Designing a nanobody against a RusA family endonuclease

How can a binder cover an exposed tryptophan while accommodating the acidic and basic side chains around it? That is the problem posed by this largely helical site on the RusA family crossover junction endodeoxyribonuclease of Pseudoflavonifractor phocaeensis. However plausible they seem, all structures and binding effects here are computed, not measured.

Target sequence: MVEFTVPGIHGKDRPRMTRGGHVYTPKATEDFEAKVQWHFRRAVHGPIVPLEGPVSVTIKAYHPIPRSAPKYKQQAMLSGDLVPLTKPDADNVLKLVLDALNGLAYLDDKQVTRLRYQKRYALEPAVYVRVEEAVREA

Starting nanobody: QVQLQESGGGLVQAGGSLRLSCAASGYTYLITIMGWYRQAPGKEREFVAAILRRGETEYADSVKGRFTISRDNAKNTVYLQMNSLKPEDTAVYYCAALLNTPNAEQYWGQGTQVTVSS

A model of the two together, with the target as the first chain:
Amino acid sequence: MVEFTVPGIHGKDRPRMTRGGHVYTPKATEDFEAKVQWHFRRAVHGPIVPLEGPVSVTIKAYHPIPRSAPKYKQQAMLSGDLVPLTKPDADNVLKLVLDALNGLAYLDDKQVTRLRYQKRYALEPAVYVRVEEAVREA
Amino acid sequence: QVQLQESGGGLVQAGGSLRLSCAASGYTYLITIMGWYRQAPGKEREFVAAILRRGETEYADSVKGRFTISRDNAKNTVYLQMNSLKPEDTAVYYCAALLNTPNAEQYWGQGTQVTVSS
């Protein structure tokens, strides 16, 4: 089991095209993917050995509390009475994290057979990630 | 092959300053993150600071406010300005670089000794 928290929050943006017709990935996506990989490597004590069997992934996406929101809303966001209905979308964050961990946490994200994703508010945006072998159910 | 060359280590009195440098060469892929780790004798290697290609930084709590990481992308060189040094900062300091390869390859320097005397 490897778990870590990445400062900031970003989702996978769709590839974009230059005026010359070249496809590229936006720079913010590239930066956050690199941060996921860096924090994964910091959390691993020793050589990287990708998981080869079924994998379970847990993600907690912490969206920033708007500083402009009234204090009563900020407190409700901290307590979890209000949950994020804001971007980035869960599927875009998930795609970014799973792609970033290919060849690191597992060989291929097709190995992910169990997934839990939760949105929460926090004072500082972050993405919590846990990767572990999927437990066989009896 | 990527090679990382550290310099700037040495002996300094407590309260003093040092500036470490690490120059990257031999790369064919983009270096996305450069950073510093340190290892004191008998201890595990610990994270010190990192800087993304576009300037975002991260610091270990033990060095915040005393250390500053910076990067010169034209030279692919990372710097660590270490101020208000304490004996607890004594360690071998290792440069690290993360590449944008499919397996996110990471490379290490050979390390430079920093010794802070009381």

Numbering runs sequentially along each chain rather than by an antibody scheme. Each variant makes one edit to the parent, the best design so far.

1. The binder's Ile33, in CDR1, rests against target Ala34 and Trp38. Is complex formation favoured or disfavoured by serine in place of Ile33? Strongly disfavoured, in the prediction, and no reliable complex emerges. A small polar side chain probably leaves this nonpolar patch poorly covered, so isoleucine stays.

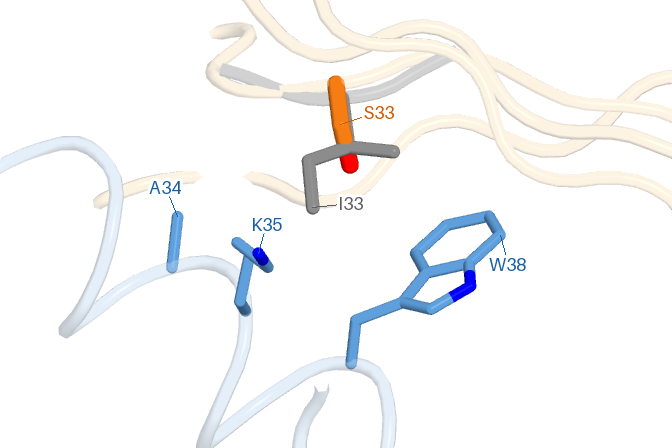
Serine in place of Ile33, laid onto the parent's pose, with the old side chain gray, the new one orange and target Ala34, Lys35 and Trp38 blue. Throughout, dashed lines are the polar contacts of just the one model drawn; some don't hold up in repeat predictions, and the text doesn't count them.

2. Pro102 in the binder's CDR3 only grazes target Asn102. With serine in place of Pro102, how well does the nanobody bind? Far less well, the model predicts, and it finds no convincing pose. So faint a contact does not explain the loss, and the edit is dropped.

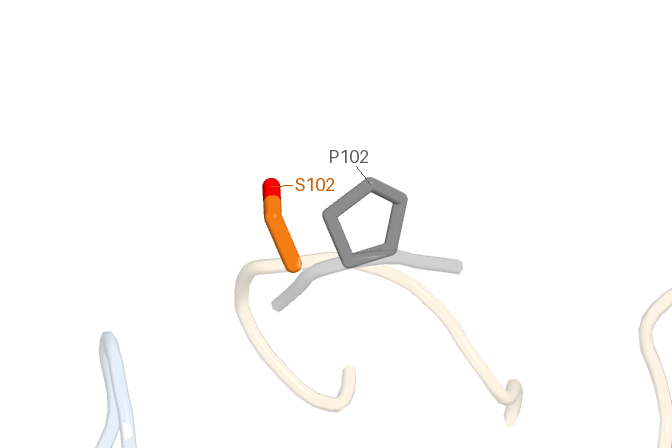
Serine in place of Pro102 on the parent's pose, with no target residue near enough to draw.

3. The binder's Thr32, in CDR1, lies against target Ala34. Would valine in place of Thr32 be an upgrade for binding? No, it is a large predicted downgrade, with no dependable pose. Valine has nearly the shape of threonine but lacks its hydroxyl, which suggests that this position needs a polar group.

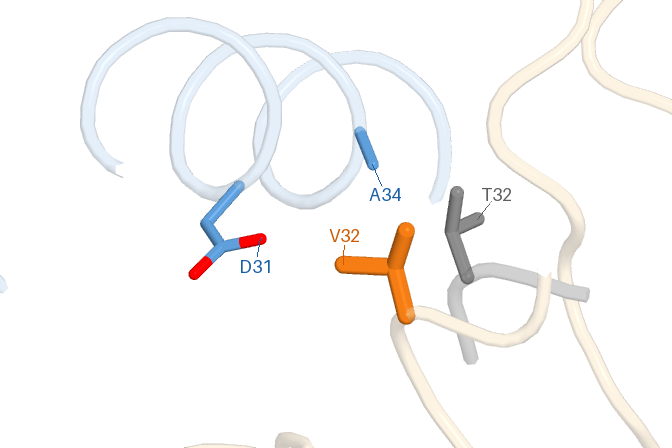
Valine in place of Thr32, near target Asp31 and Ala34.

4. Ala104 in the binder's CDR3 touches target Gln37 and makes a backbone hydrogen bond to target Arg41. What happens to binding with leucine in place of Ala104? Predicted binding deteriorates sharply, and the model cannot place the nanobody with confidence. The bulkier side chain may push the loop away from the helix and break that bond.

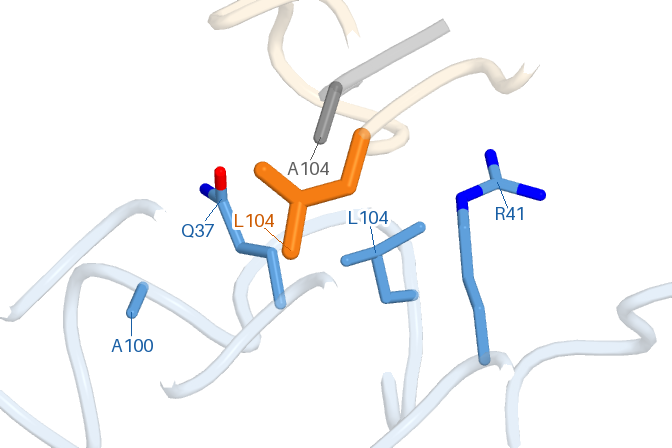
Leucine in place of Ala104 on the parent's pose, near target Gln37, Arg41, Ala100 and Leu104.

5. The parent still has Thr32 against target Ala34. What would you expect from arginine in place of Thr32? Expect roughly unchanged binding. Arginine keeps the Ala34 contact, lies along target Glu30 and hydrogen-bonds to its backbone. Elsewhere, binder Asn103 gains a backbone hydrogen bond to target Arg41, while binder Phe47 leaves target Trp38. Polarity seems to matter more than size at position 32, but with no net gain, threonine stays.

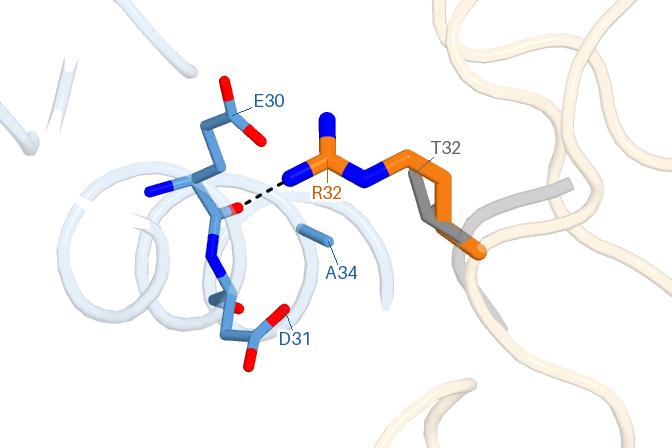
Arginine in place of Thr32, near target Glu30, Asp31 and Ala34.

6. The binder's Leu52, in CDR2, sits against target Asp31 and Lys35. Does the variant with serine in place of Leu52 gain or lose affinity? It loses a great deal of predicted affinity and has no trustworthy pose. Even charged residues have nonpolar stems, and serine is probably too small and polar to cover them.

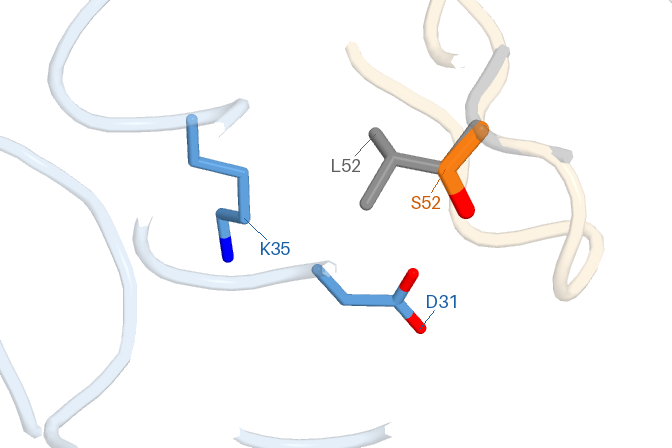
Serine in place of Leu52 on the parent's pose, near target Asp31 and Lys35.

7. Glu105 in the binder's CDR3 just brushes target Arg41. Is complex formation favoured or disfavoured by glutamine in place of Glu105? Neither; predicted formation is essentially unaffected. Glutamine makes the same marginal contact, and binder Arg54 no longer sits close to the like charge of target Lys27. The negative charge at position 105 appears to contribute little, and the parent is kept.

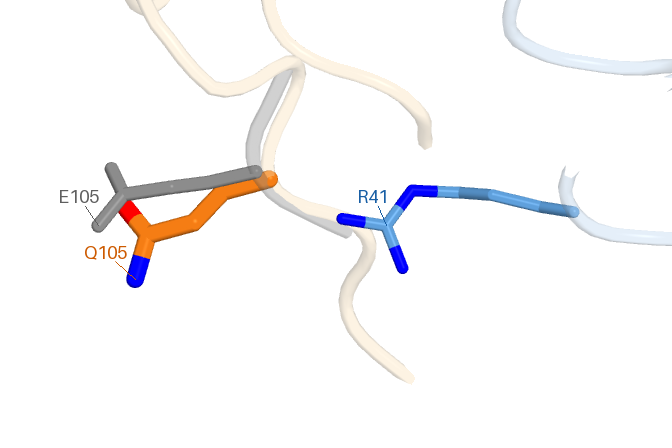
Glutamine in place of Glu105, near target Arg41.

8. The binder's Leu98, in CDR3, nestles against target Ala34 and Trp38. With valine in place of Leu98, how well does the nanobody bind? Much less well, by prediction, with no settled pose. Valine is still hydrophobic, but it is shorter and branches nearer the backbone, so it may fail to fill the space beside the tryptophan.

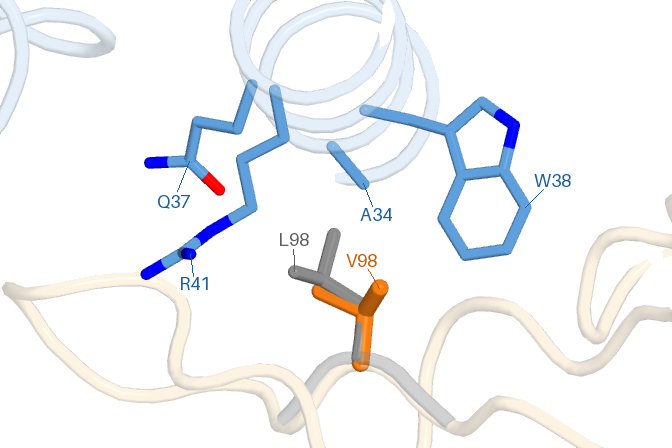
Valine in place of Leu98 on the parent's pose, near target Ala34, Gln37, Trp38 and Arg41.

9. Glu58 in the binder's CDR2 hydrogen-bonds to target His39 and forms a salt bridge with target Arg42. Would tyrosine in place of Glu58 be an upgrade? No, the model makes it a severe downgrade and yields no credible complex. A bulky neutral ring cannot form the salt bridge, which probably helps anchor this end of the interface.

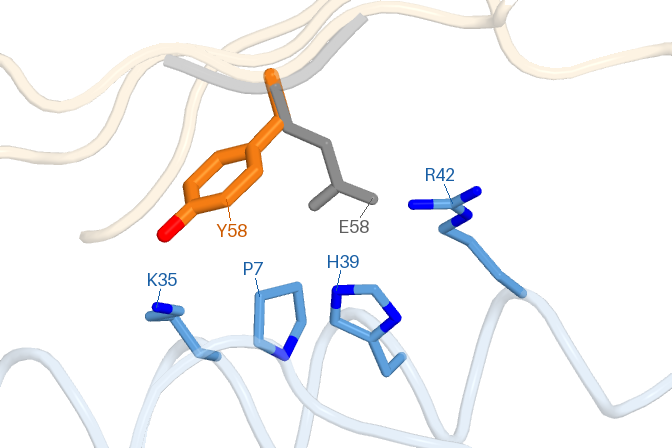
Tyrosine in place of Glu58 on the parent's pose, near target Pro7, Lys35, His39 and Arg42.

10. The binder's Glu56, in CDR2, lies along target Lys35 and pairs with its charge. What happens to binding with aspartate in place of Glu56? Computed binding deteriorates greatly, and the pose becomes uncertain. The charge is the same but the chain is one carbon shorter, so reach probably matters for both packing and the salt bridge.

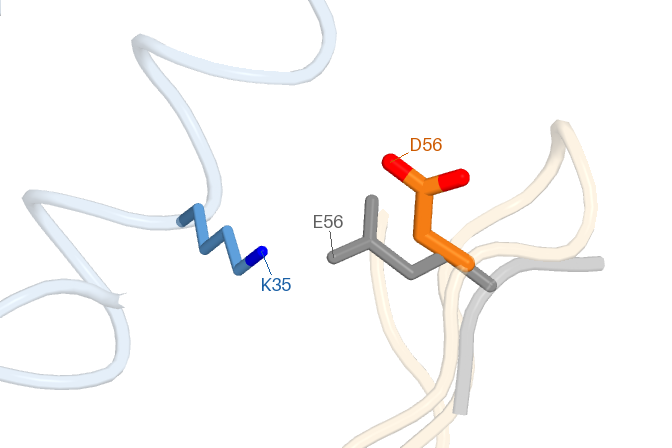
Aspartate in place of Glu56, near target Lys35.

11. The parent's Leu52 contacts target Asp31 and Lys35. What would you expect from valine in place of Leu52? Expect stronger binding. Valine keeps both contacts, binder Ile33 now reaches target Lys35, and binder Asn103 gains a backbone hydrogen bond to target Arg41, although binder Phe47 leaves target Trp38. A compact hydrophobe may let the surfaces settle together while supplying the cover that serine lacks. This variant becomes the parent.

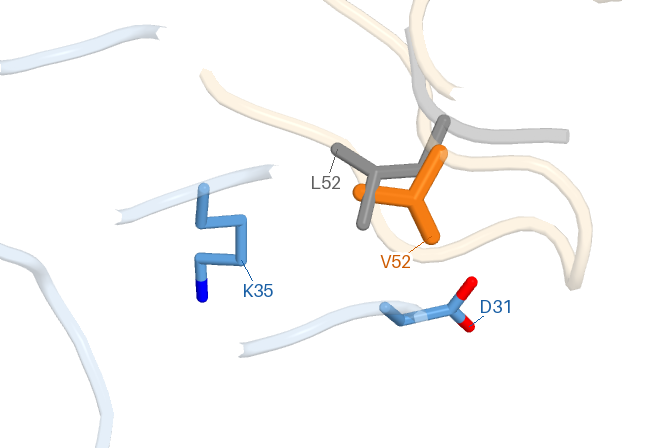
Valine in place of Leu52, near target Asp31 and Lys35.

12. In this parent, Arg54 of CDR2 touches target Lys27 and Asp31, forming a salt bridge with the latter. Does histidine in place of Arg54 gain or lose affinity? It gains predicted affinity. Histidine touches both residues and exchanges the salt bridge for a hydrogen bond to Asp31. A mostly neutral ring may suit a spot flanked by opposite charges, satisfying the acid without repelling the lysine. The edit is carried forward.

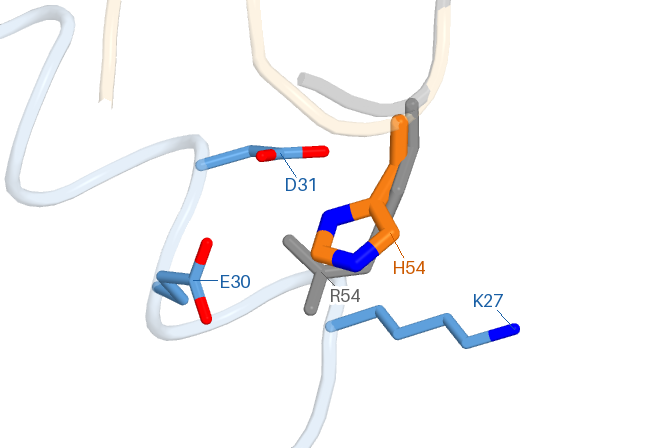
Histidine in place of Arg54, near target Lys27, Glu30 and Asp31.

13. The binder's Arg53, in CDR2, forms a salt bridge with target Glu30. Is complex formation favoured or disfavoured by glutamate in place of Arg53? Heavily disfavoured, according to the model. The new carboxylate sits close to target Glu30 and Asp31, so attraction has probably turned into repulsion. Arginine stays.

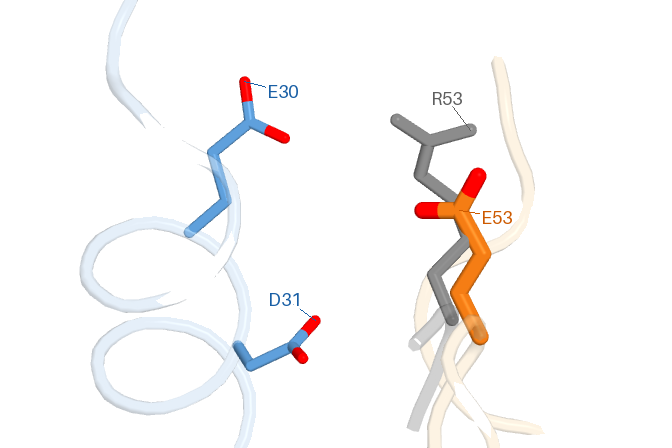
Glutamate in place of Arg53, near target Glu30 and Asp31.

14. Ala50 in the binder's CDR2 touches only target Trp38. With tyrosine in place of Ala50, how well does the nanobody bind? Better than before, the model predicts. The ring lies against target Lys35, Trp38 and His39, and the residue hydrogen-bonds to His39. Tyrosine seems to fill space that alanine leaves empty while also supplying a polar partner. This variant is the new parent.

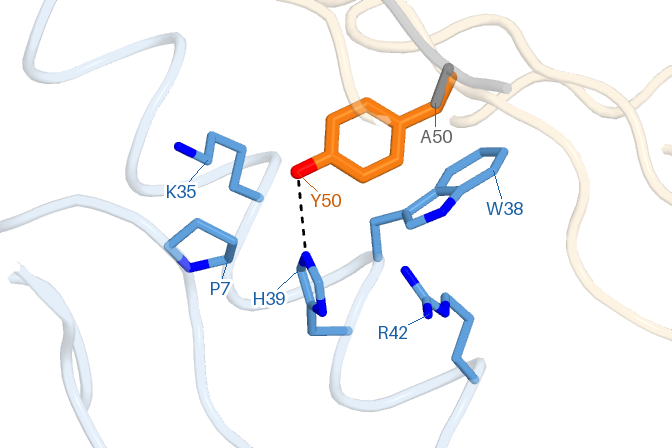
Tyrosine in place of Ala50, near target Pro7, Lys35, Trp38, His39 and Arg42.

15. The binder's Pro102 still only skims target Asn102. Would glutamine in place of Pro102 be an upgrade? No, the prediction is more of a wash. Glutamine makes no lasting contact. Binder Arg53 gains packing and a salt bridge with target Asp31, and binder Thr101 meets target Glu30, but binder His54 leaves target Lys27 and binder Asn103 loses its bond to target Arg41. These shifts may cancel, and proline stays. The contacts do not show why serine fares so differently, though it is tested in an earlier parent.

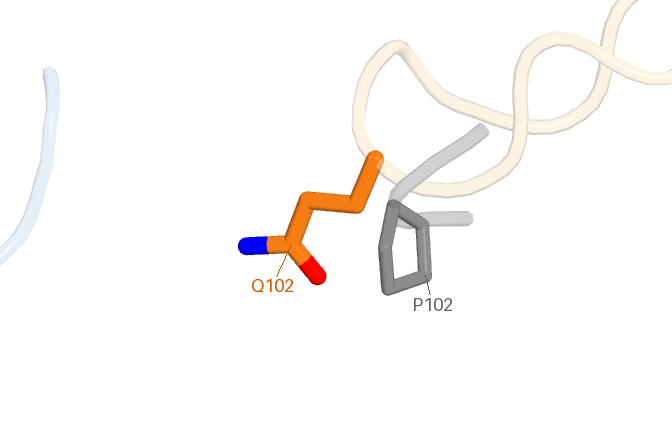
Glutamine in place of Pro102, with the parent laid onto the new pose and no target residue near enough to draw.

16. The binder's Leu98 now touches target Ala34, Gln37 and Trp38. What happens to binding with tyrosine in place of Leu98? Modelled binding deteriorates badly. Tyrosine packs against and hydrogen-bonds to Trp38, and binder Phe47 returns to that tryptophan, but position 98 loses Ala34 and Gln37. Together with the valine result, this suggests a space closely fitted to leucine, which stays.

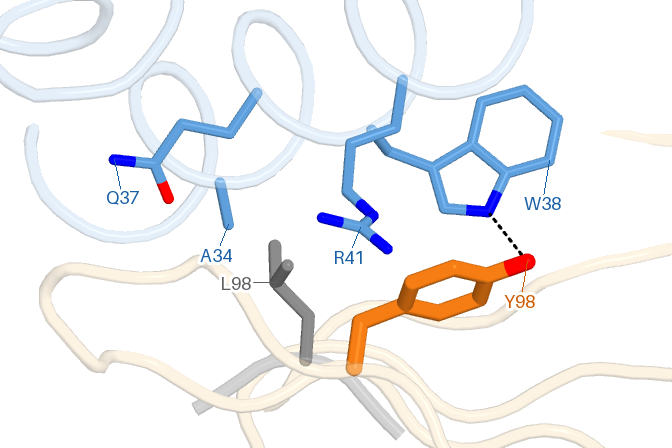
Tyrosine in place of Leu98, near target Ala34, Gln37, Trp38 and Arg41.

17. Leu30 in the binder's CDR1 makes only glancing contact with target Glu30. What would you expect from serine in place of Leu30? Expect about the same binding. Serine has no persistent target contact, and this peripheral position seems to add little either way. The parent is unchanged.

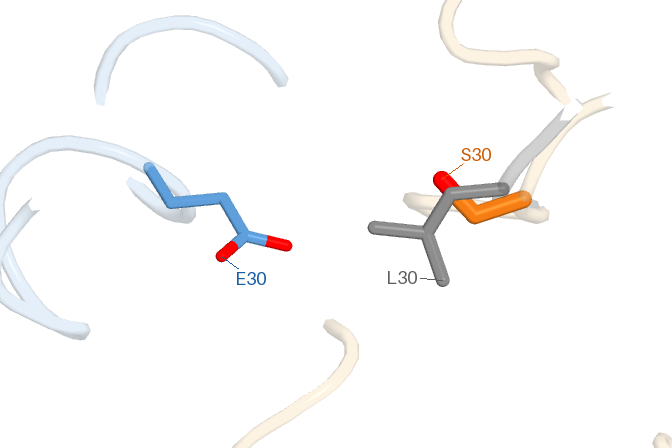
Serine in place of Leu30, near target Glu30.

18. The binder's Tyr50 lies against target Lys35, Trp38 and His39 and hydrogen-bonds to the histidine. Does arginine in place of Tyr50 gain or lose affinity? It loses much predicted affinity, leaving no reliable pose. Arginine gives up the aromatic ring and would put a positive charge near target Lys35 and Arg42, which probably explains why it fares poorly where neutral alanine and tyrosine both fit.

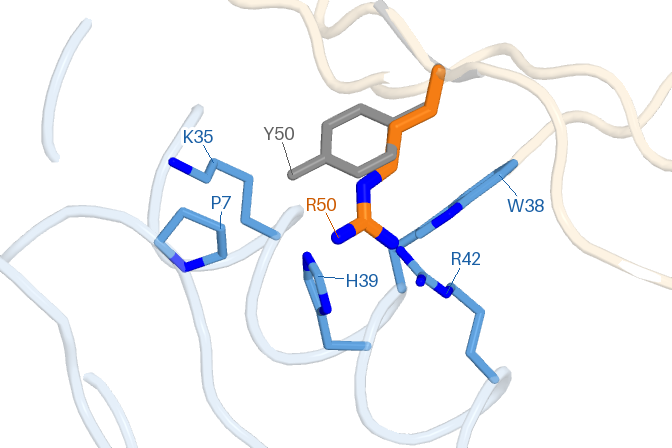
Arginine in place of Tyr50 on the parent's pose, near target Pro7, Lys35, Trp38, His39 and Arg42.

The best design is variant 14, which carries three CDR2 edits: tyrosine in place of Ala50, valine in place of Leu52 and histidine in place of Arg54. It is predicted to bind far better than the starting nanobody, with a confidently modelled interface.

Final nanobody: QVQLQESGGGLVQAGGSLRLSCAASGYTYLITIMGWYRQAPGKEREFVAYIVRHGETEYADSVKGRFTISRDNAKNTVYLQMNSLKPEDTAVYYCAALLNTPNAEQYWGQGTQVTVSS

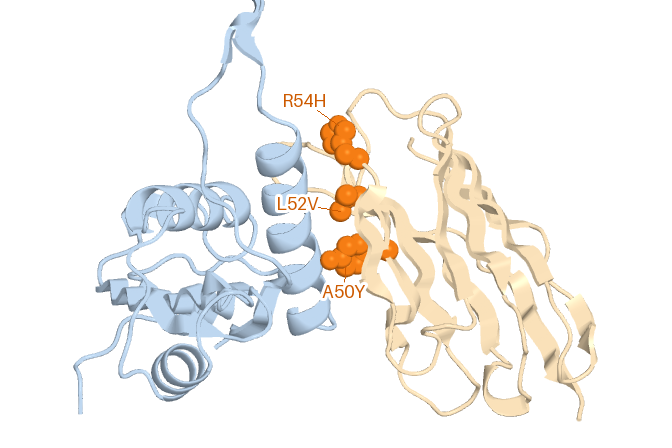
The whole final complex, with the target pale blue, the binder pale orange and the side chains that differ from the start as orange spheres.

What does this target want from a binder? Around target Ala34 and Trp38, the predictions favour well-fitted hydrophobic cover from binder Ile33 and Leu98, joined by Tyr50, which also hydrogen-bonds to target His39. Framework Tyr37 and Phe47 add packing at target Arg42. Binder position 52 does best with a compact hydrophobe, position 32 appears to need a polar group, and position 104 favours small alanine, whose backbone bonds to target Arg41.

Among the charges, the predictions favour binder Arg53 opposite target Glu30, histidine at 54 beside target Lys27 and Asp31, and glutamates at 56 and 58 to reach target Lys35 and Arg42. They argue against serine at binder positions 33, 52 and 102, valine at 32, a shorter or bulkier residue at 98, bulk at 104, a shortened acid at 56, tyrosine at 58, an acid at 53 and a positive charge at 50.